# Mutating a minibinder against TsaE

The target was the tRNA threonylcarbamoyladenosine biosynthesis protein TsaE from Bacteroidota.

Target sequence: MPRQAYICHEESGLLSVAKNILNTCNSVRIFALYGDLGAGKTTLVKDFCKALGVAEPVSSPTFSLINEYAFPGGWVYHFDFYRIKREEEAYDIGVDEYFDSDHYSFIEWPERIPSLLPPEAAEIHLTVLPDDSRRIELIY

Starting binder: MTIVIVELTIFQLDNGGWQADAYLYLSGGKSEEDQENVAIFEKTKDKVIKAVLSYIKAWAKERGASKYEIV

The predicted pose of the binder on its target:
């Protein structure tokens, strides 16, 4: 699988990373974001939404599991599975229908739903480096 | 002797920041660990150059290479 790494020393660089990923993965609609709490997953989702032209403020869905945003090209679905206790909860809200929709899905904490992730999902791995910069690895 | 070969492009972004694109590979290497594409983002040209050179040196050290060449 193709792999691309990004090193970003300032939060402002994440928009450039998001634009690069969308251009590199122009046929991909499902992005699974891996990383520890505070690694920058929600910030990167905000930058994806900005790059796509979402006009409204973007925040992580705390208890709702999913937030939906309109943009000129359709819909962006932002999932956060941090709080689910069983994979069944994601199945019950019909994540498979969202993933089959051909709209964008950005998934935080995808390790909570390993059997529900489609094989075509691109993986984004965020790591905080010792100098507080970010390594972002795209696997697609 | 194993060396790291680097294909490097550095350019300014529309927002005034800087990007370095590096393709790194070991001479004669064939595995996924023997090559990498990395993009590095910094606000200034001096910082992006410093960051990519530091990255190349660390990448080479992790793989036991004592030298690198930028082509």
């Amino acid at each position: 699988m193709p792999r691309q790494a990004y090193i970003c020393h300032e939060e402002s660089g994440l928009l450039s990373v998001a634009k690069n990923i969308l251009n590199t993965c122009n046929s991909v609609r499902i992005f699974a974001l891996y990383g520890d709490l505070g690694a920058g997953k929600t910030t990167l989702v905000k930058d994806f939404c900005k790059a796509l032209g979402v006009a409204e403020p973007v925040s992580s869905p705390t208890f709702s599991l999913i937030n939906e945003y309109a943009f000129p090209g359709g819909w962006v679905y932002h999932f956060d599975f941090y709080r689910i206790k069983r994979e069944e909860e994601a199945y019950d809200i019909g994540v498979d229908e969202y993933f089959d929709s051909d709209h964008y899905s950005f998934i935080e904490w995808p390790e909570r739903i390993p059997s529900l992730l489609p094989p075509e999902a691109a993986e984004i791995h965020l790591t905080v480096l010792p100098d507080d910069s970010r390594r972002i690895e795209l696997i697609y | 002797m194993t060396i790291v070969i680097v294909e490097l492009t550095i350019f300014q972004l529309d927002n005034g920041g800087w990007q370095a694109d590096a393709y790194l590979y070991l001479s004669g290497g064939k595995s996924e660990e023997d090559q990498e594409n990395v993009a590095i983002f910094e606000k200034t040209k001096d910082k992006v150059i410093k960051a990519v050179l530091s990255y190349i040196k660390a990448w080479a050290k992790e793989r036991g290479a004592s030298k690198y060449e930028i082509v």

All structures and binding effects described here came from computation, not experiment.

## Step 1: E42R/K61R

The binder's Glu42 lay against target His9 and hydrogen-bonded to it, while helical Lys61 had no lasting target partner. The pair was predicted to be strongly deleterious, and the starting design remained the running best. No reliable complex emerged, leaving the responsible mutation unidentified.

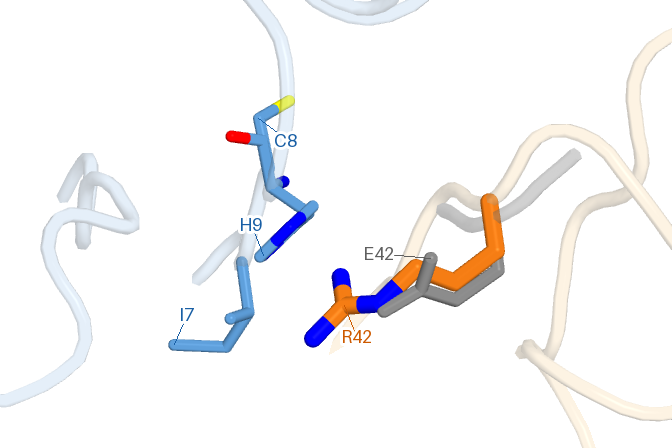
E42R near target Ile7, Cys8 and His9, with the old side chain gray, the new one orange and target residues blue. Here and below, any dashes link polar atoms that lie close in one sampled model; a bond that most other predictions lack is treated as absent in the text.

## Step 2: Y55H

On the binder's helix, Tyr55 touched target Ile7 and hydrogen-bonded to target Arg135. Histidine was predicted to be beneficial and entered the running best. It kept the Ile7 contact without the hydrogen bond, and binder Val38 now reached Ile7 too. The smaller ring may have let the binder settle more closely around that hydrophobic side chain.

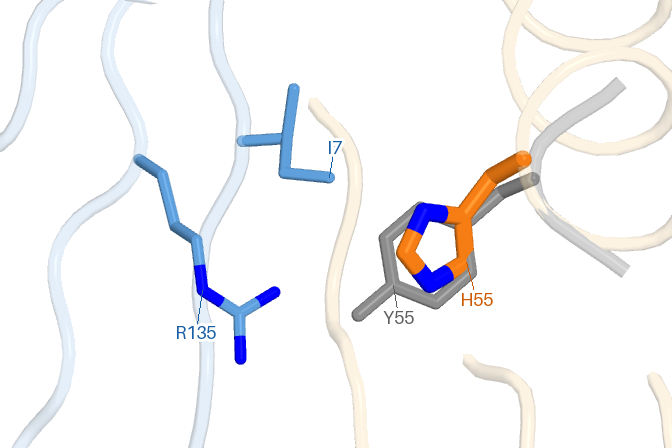
Y55H beside target Ile7 and Arg135.

## Step 3: I49E

Ile49, also on the binder's helix, did not engage the target. The prediction for glutamate was neutral, and it was not adopted. The new side chain found no partner either, which probably explains the indifference.

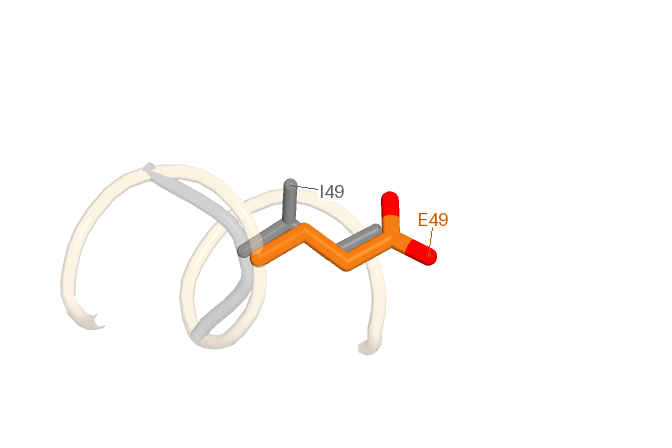
I49E, with no target residue close enough to draw.

## Step 4: N15S/A39W

Binder Asn15 grazed target Ser16 from a loop. Ala39, on the binder's third strand, made backbone hydrogen bonds to target Ala5 and Ile7 and rested against target Tyr6. Predicted to be strongly deleterious, the pair was dropped. Ser15 lost touch with the target, whereas Trp39 kept its contacts and added target Gln4 and Asn20. Its bulk may have strained the strand pairing, though this step could not separate the mutations.

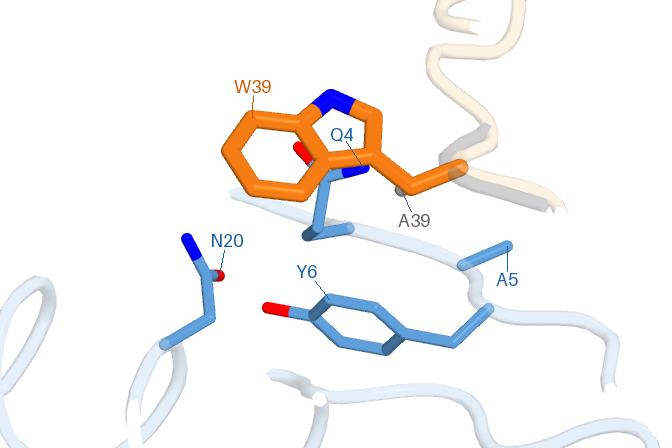
A39W among target Gln4, Ala5, Tyr6 and Asn20.

## Step 5: F41I

The binder's Phe41 nestled against target Tyr6, Ser16 and Val17, its backbone bonded to target Ile7. Isoleucine was predicted to be deleterious, so phenylalanine stayed. Only the backbone bond survived, and the salt bridge from binder Lys43 to target Glu10 also disappeared. A shorter, branched side chain apparently could not reach the target's helix.

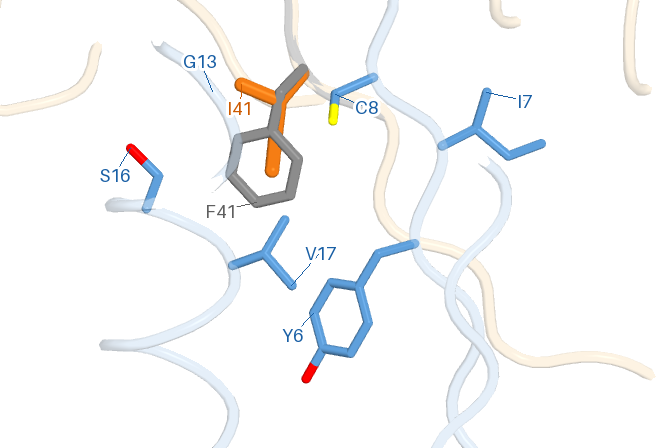
F41I with target Tyr6, Ile7, Cys8, Gly13, Ser16 and Val17.

## Step 6: K43R

Lys43, in the loop after the binder's third strand, touched target Glu10 and formed a salt bridge with it. Arginine came out neutral in the prediction and was not kept. It touched Glu10 without forming the bridge, suggesting that this ion pair contributed little.

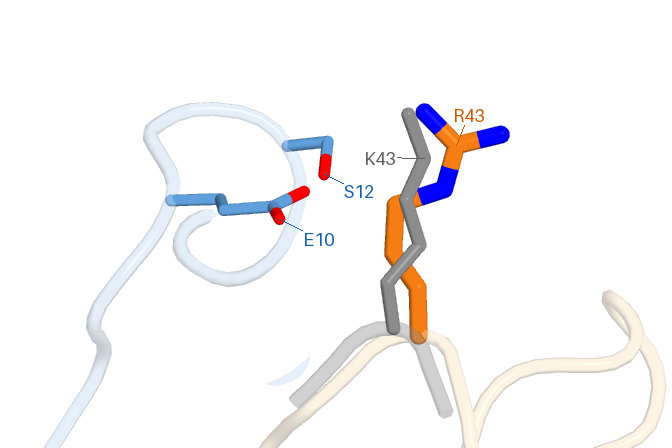
K43R near target Glu10 and Ser12.

## Step 7: E36D/F41H

Binder Glu36 formed a salt bridge with target Arg135, and binder Phe41 lay against target Tyr6, Ser16 and Val17. This combination was predicted to be strongly deleterious and was discarded. The complex could not be modelled with confidence. Aspartate's shorter reach or histidine's polarity could each have been responsible.

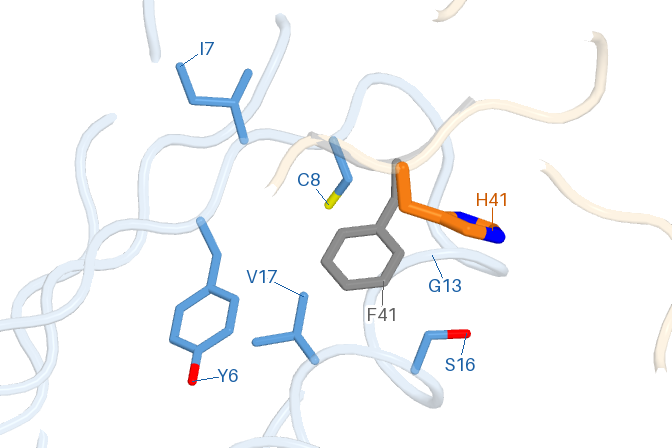
F41H laid onto the earlier design's pose, with target Tyr6, Ile7, Cys8, Ser16 and Val17.

## Step 8: H55Y/Y68F

The binder's His55 contacted target Ile7, while Tyr68, on its fourth strand, had no regular target contact. A strongly deleterious prediction left the running best unchanged. There was no trustworthy pose to inspect. Restoring Tyr55 undid the gain of step 2, but Phe68 may have added to the loss.

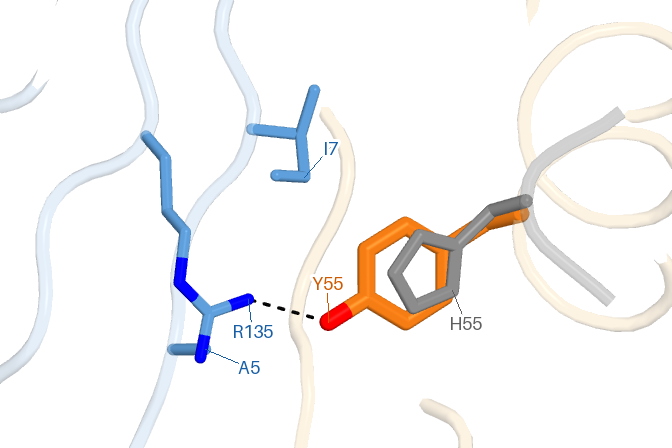
H55Y near target Ala5, Ile7 and Arg135.

## Step 9: Q35E/E69R

Neither Gln35 nor Glu69, on the binder's third and fourth strands, made persistent contact with the target. Together the mutations were predicted to be beneficial, and both joined the running best. The new residues also stayed clear of the target, so the contacts did not explain the gain.

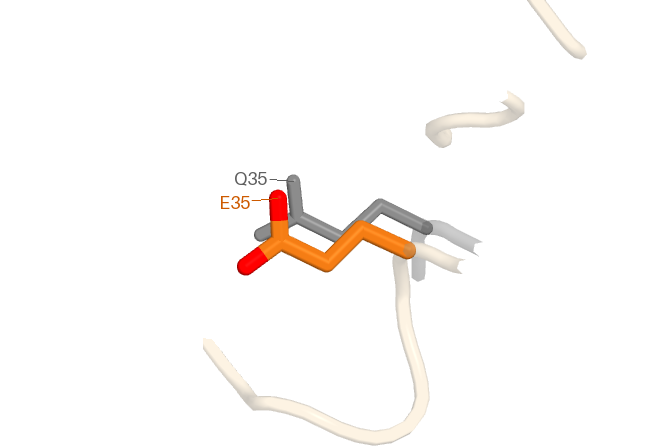
Q35E, with no target residue within drawing range.

## Step 10: E32H/A39G

In the running best, loop residue Glu32 formed a salt bridge with target Arg3, and binder Ala39 rested on target Tyr6. The variant was predicted to be deleterious and was set aside. His32 only brushed Arg3, and Gly39 kept the backbone bonds but lost Tyr6. Either loss could have mattered, as could glycine's tendency to loosen a strand.

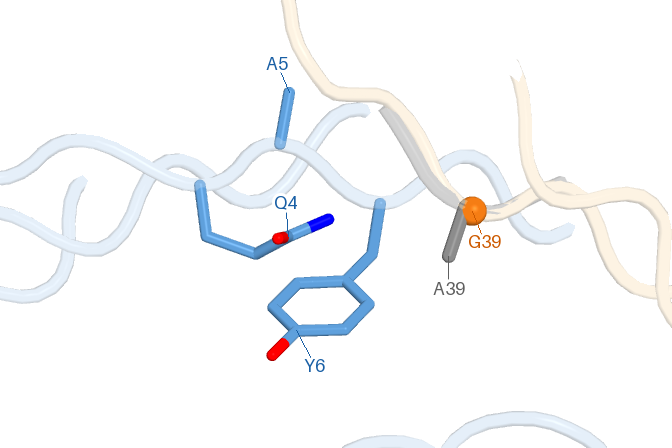
A39G opposite target Gln4, Ala5 and Tyr6.

## Step 11: V38Y/F41V

Binder Val38 sat against target Ala5 and Ile7, and binder Phe41 bridged target Tyr6 and the helix bearing Ser16 and Val17. Changing both was predicted to be strongly deleterious, and neither mutation was retained. With the binding mode uncertain, crowding by Tyr38 and a gap left by Val41 were only possibilities.

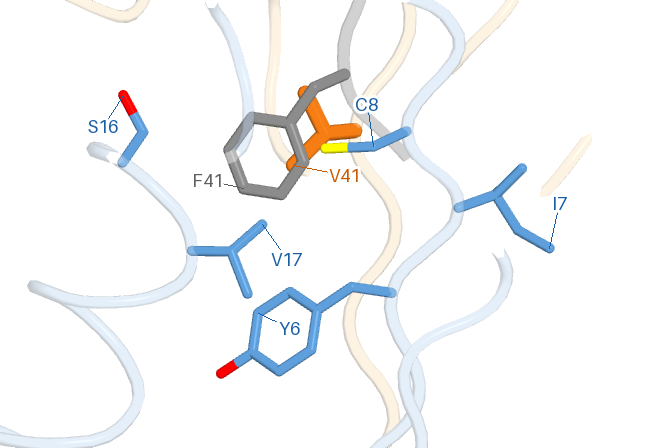
F41V with target Tyr6, Ile7, Cys8, Ser16 and Val17.

## Step 12: F41V/K43P

Binder Phe41 occupied the same site, while binder Lys43 by now touched target Glu10 without a salt bridge. The predicted effect was deleterious, so the running best stood. Val41 kept only its backbone bond, as isoleucine had, and Pro43 still touched Glu10. Binder Glu42 gained a hydrogen bond to the backbone of target His9, and binder Lys47 paired with Glu10, but the binder's Glu32 and Glu36 lost target Arg3 and Ala5, respectively. Losing the ring was a plausible, though not isolated, cause.

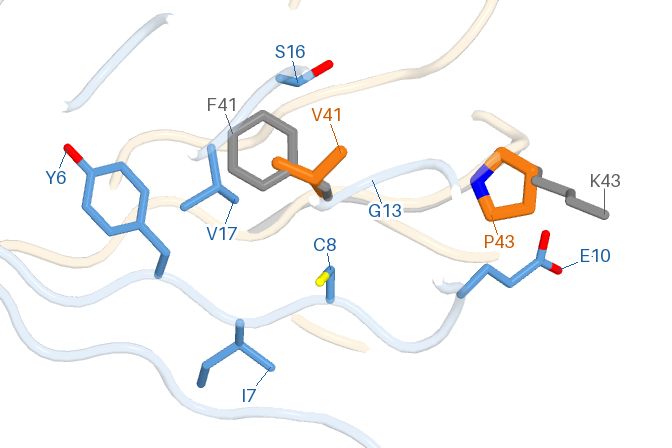
F41V/K43P with target Tyr6, Ile7, Cys8, Glu10, Ser16 and Val17.

## Step 13: E42T/K43D

Binder Glu42 touched and hydrogen-bonded to target His9, and binder Lys43 lay against target Glu10. This pair was predicted to be beneficial and became part of the running best. Thr42 still touched His9, and Asp43 made a backbone hydrogen bond to Glu10 despite their like charges. Elsewhere on the binder, Phe41 gained a backbone bond to His9, Ala51 met His9, and Lys47 formed a salt bridge with Glu10. The two mutations together seemed to extend the strand pairing and recruit more of the helix.

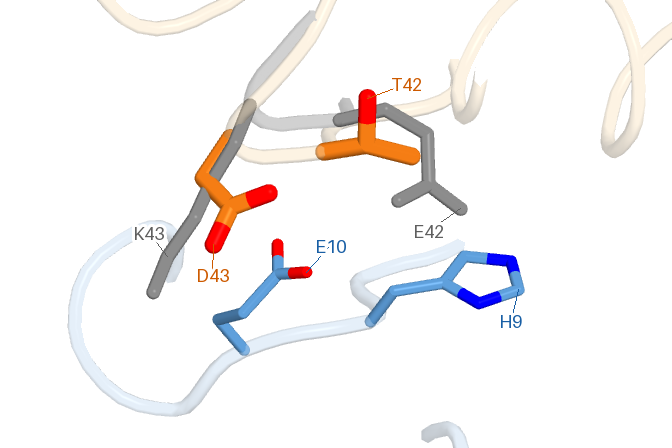
E42T/K43D beside target His9 and Glu10.

## Step 14: H55Y/I56V

The binder's His55 lay on target Ile7, while neighbouring Ile56 made no sustained target contact. The mutations were predicted to be deleterious and were not carried forward. Val56 stayed out of the interface. Tyr55 regained its hydrogen bond to target Arg135, but binder Val38 lost Ile7. This mirrored step 2, suggesting that close packing mattered more than that bond, although Val56 could have contributed.

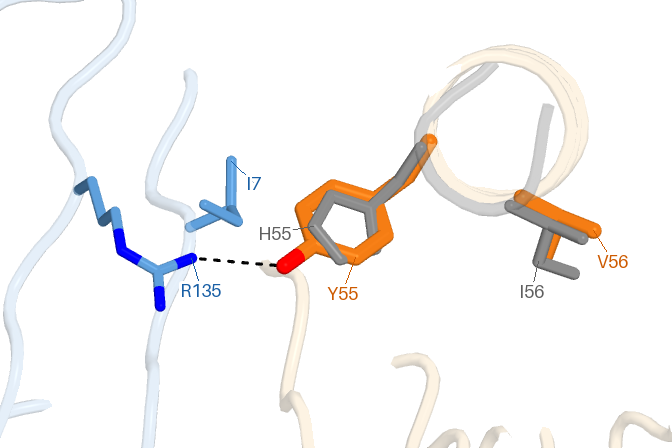
H55Y/I56V with target Ile7 and Arg135.

## Step 15: D43Y

Binder Asp43 touched target Glu10 and made a backbone hydrogen bond to it, placing two acids close together. Tyrosine was predicted to be deleterious, and aspartate remained. Tyr43 preserved both contacts and removed the like charge, but binder Lys47 lost its bridge to Glu10. The large ring may have disturbed that arrangement.

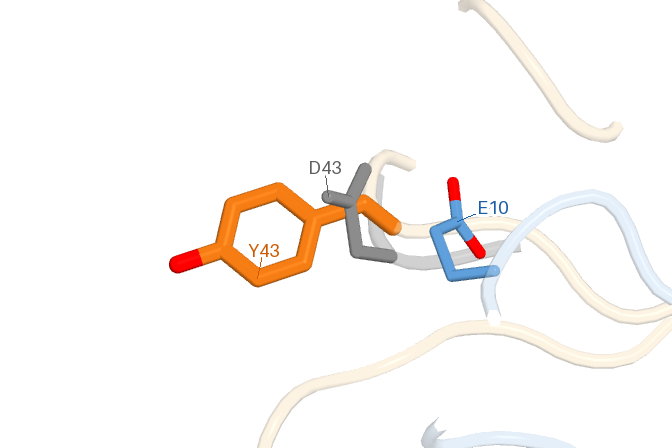
D43Y beside target Glu10.

## Step 16: A39W

Binder Ala39 still paired with the backbone of target Ala5 and Ile7 and touched target Tyr6. On its own, tryptophan was predicted to be deleterious and was rejected. It kept those contacts and added target Asn20, so no lost contact explained the result. The indole may simply have been too bulky to sit comfortably.

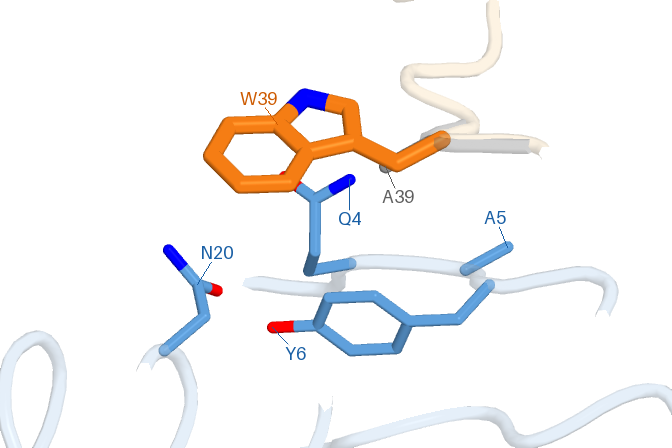
A39W with target Gln4, Ala5, Tyr6 and Asn20.

## Step 17: E36R

The binder's Glu36 rested on target Ala5 and formed a salt bridge with target Arg135. For arginine the prediction was strongly deleterious, so glutamate was kept. Arg36 merely skimmed target Ala5 and Glu137. Reversing the charge removed the bridge and probably introduced repulsion from Arg135.

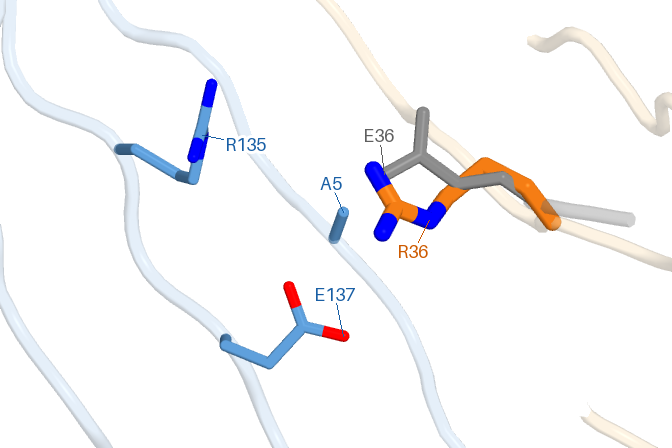
E36R near target Ala5, Arg135 and Glu137.

## Step 18: F41M

Binder Phe41 now contacted target Cys8, Ser16 and Val17, with backbone bonds to target Ile7 and His9. Methionine was predicted to be deleterious and did not replace it. Met41 retained the backbone bonds, Cys8 and Val17, but traded Ser16 for target Tyr6. A flexible chain probably filled this site less well than a flat ring.

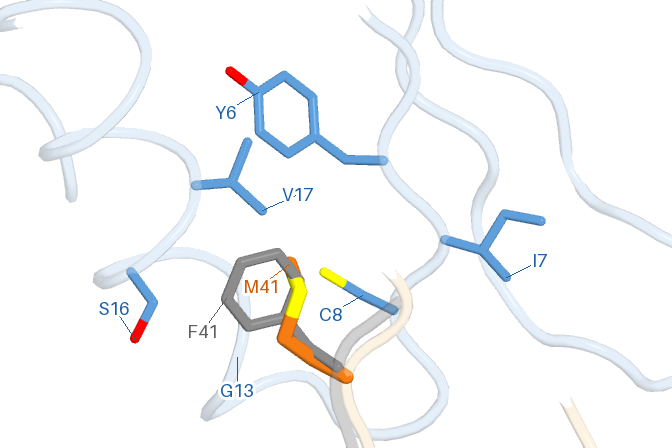
F41M among target Tyr6, Ile7, Cys8, Ser16 and Val17.

## Step 19: E36Q/V38Q

Binder Glu36 engaged target Ala5 and Arg135, and binder Val38 covered target Ala5 and Ile7. The two glutamines were predicted to be strongly deleterious, leaving the running best intact. No dependable pose was obtained. The lost charge, a polar group on a hydrophobic patch, or both may have been the cause.

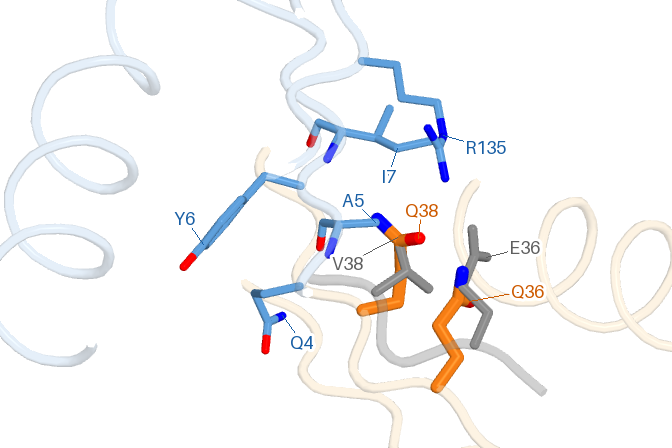
E36Q/V38Q with target Gln4, Ala5, Tyr6, Ile7 and Arg135.

## The final design

The best design overall came from step 13 and carried Q35E/E42T/K43D/Y55H/E69R. It was predicted to be far better than the start, with a confidently modelled interface.

Final binder: MTIVIVELTIFQLDNGGWQADAYLYLSGGKSEEDEENVAIFTDTKDKVIKAVLSHIKAWAKERGASKYRIV

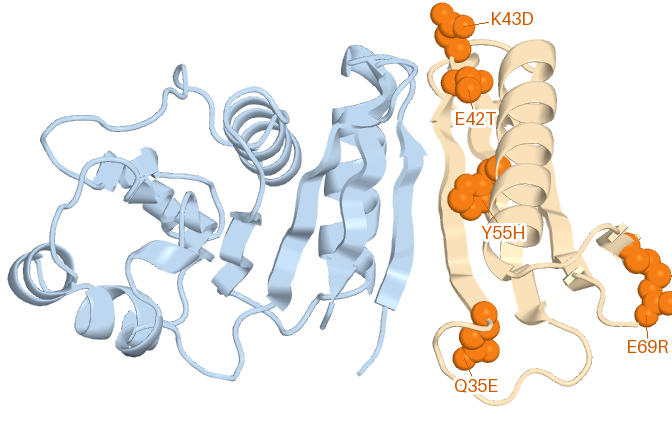
The final complex, with the target pale blue, the binder pale orange and side chains differing from the start as orange spheres.

## What the target wants

The predictions favored a binder strand running alongside the target's, with backbone hydrogen bonds from binder positions 37, 39 and 41 to target Ala5, Ile7 and His9. Along that strand they preferred glutamate at 36 facing target Arg135, a small alanine at 39 against target Tyr6, and phenylalanine at 41 against target Cys8, Ser16 and Val17.

Target Ile7 was best enclosed by the binder's hydrophobic Val38 and Ile40 and compact His55. Near target His9 and Glu10, the predictions favored binder Thr42 and Asp43 as a pair, with Ala51 touching His9 and Lys47 supplying the positive charge.

They argued against arginine at binder position 36, tryptophan at 39, smaller or more flexible residues at 41, and tyrosine at 43 or 55. Bulky or polar replacements at 38 looked risky too, although these were tried only alongside other mutations.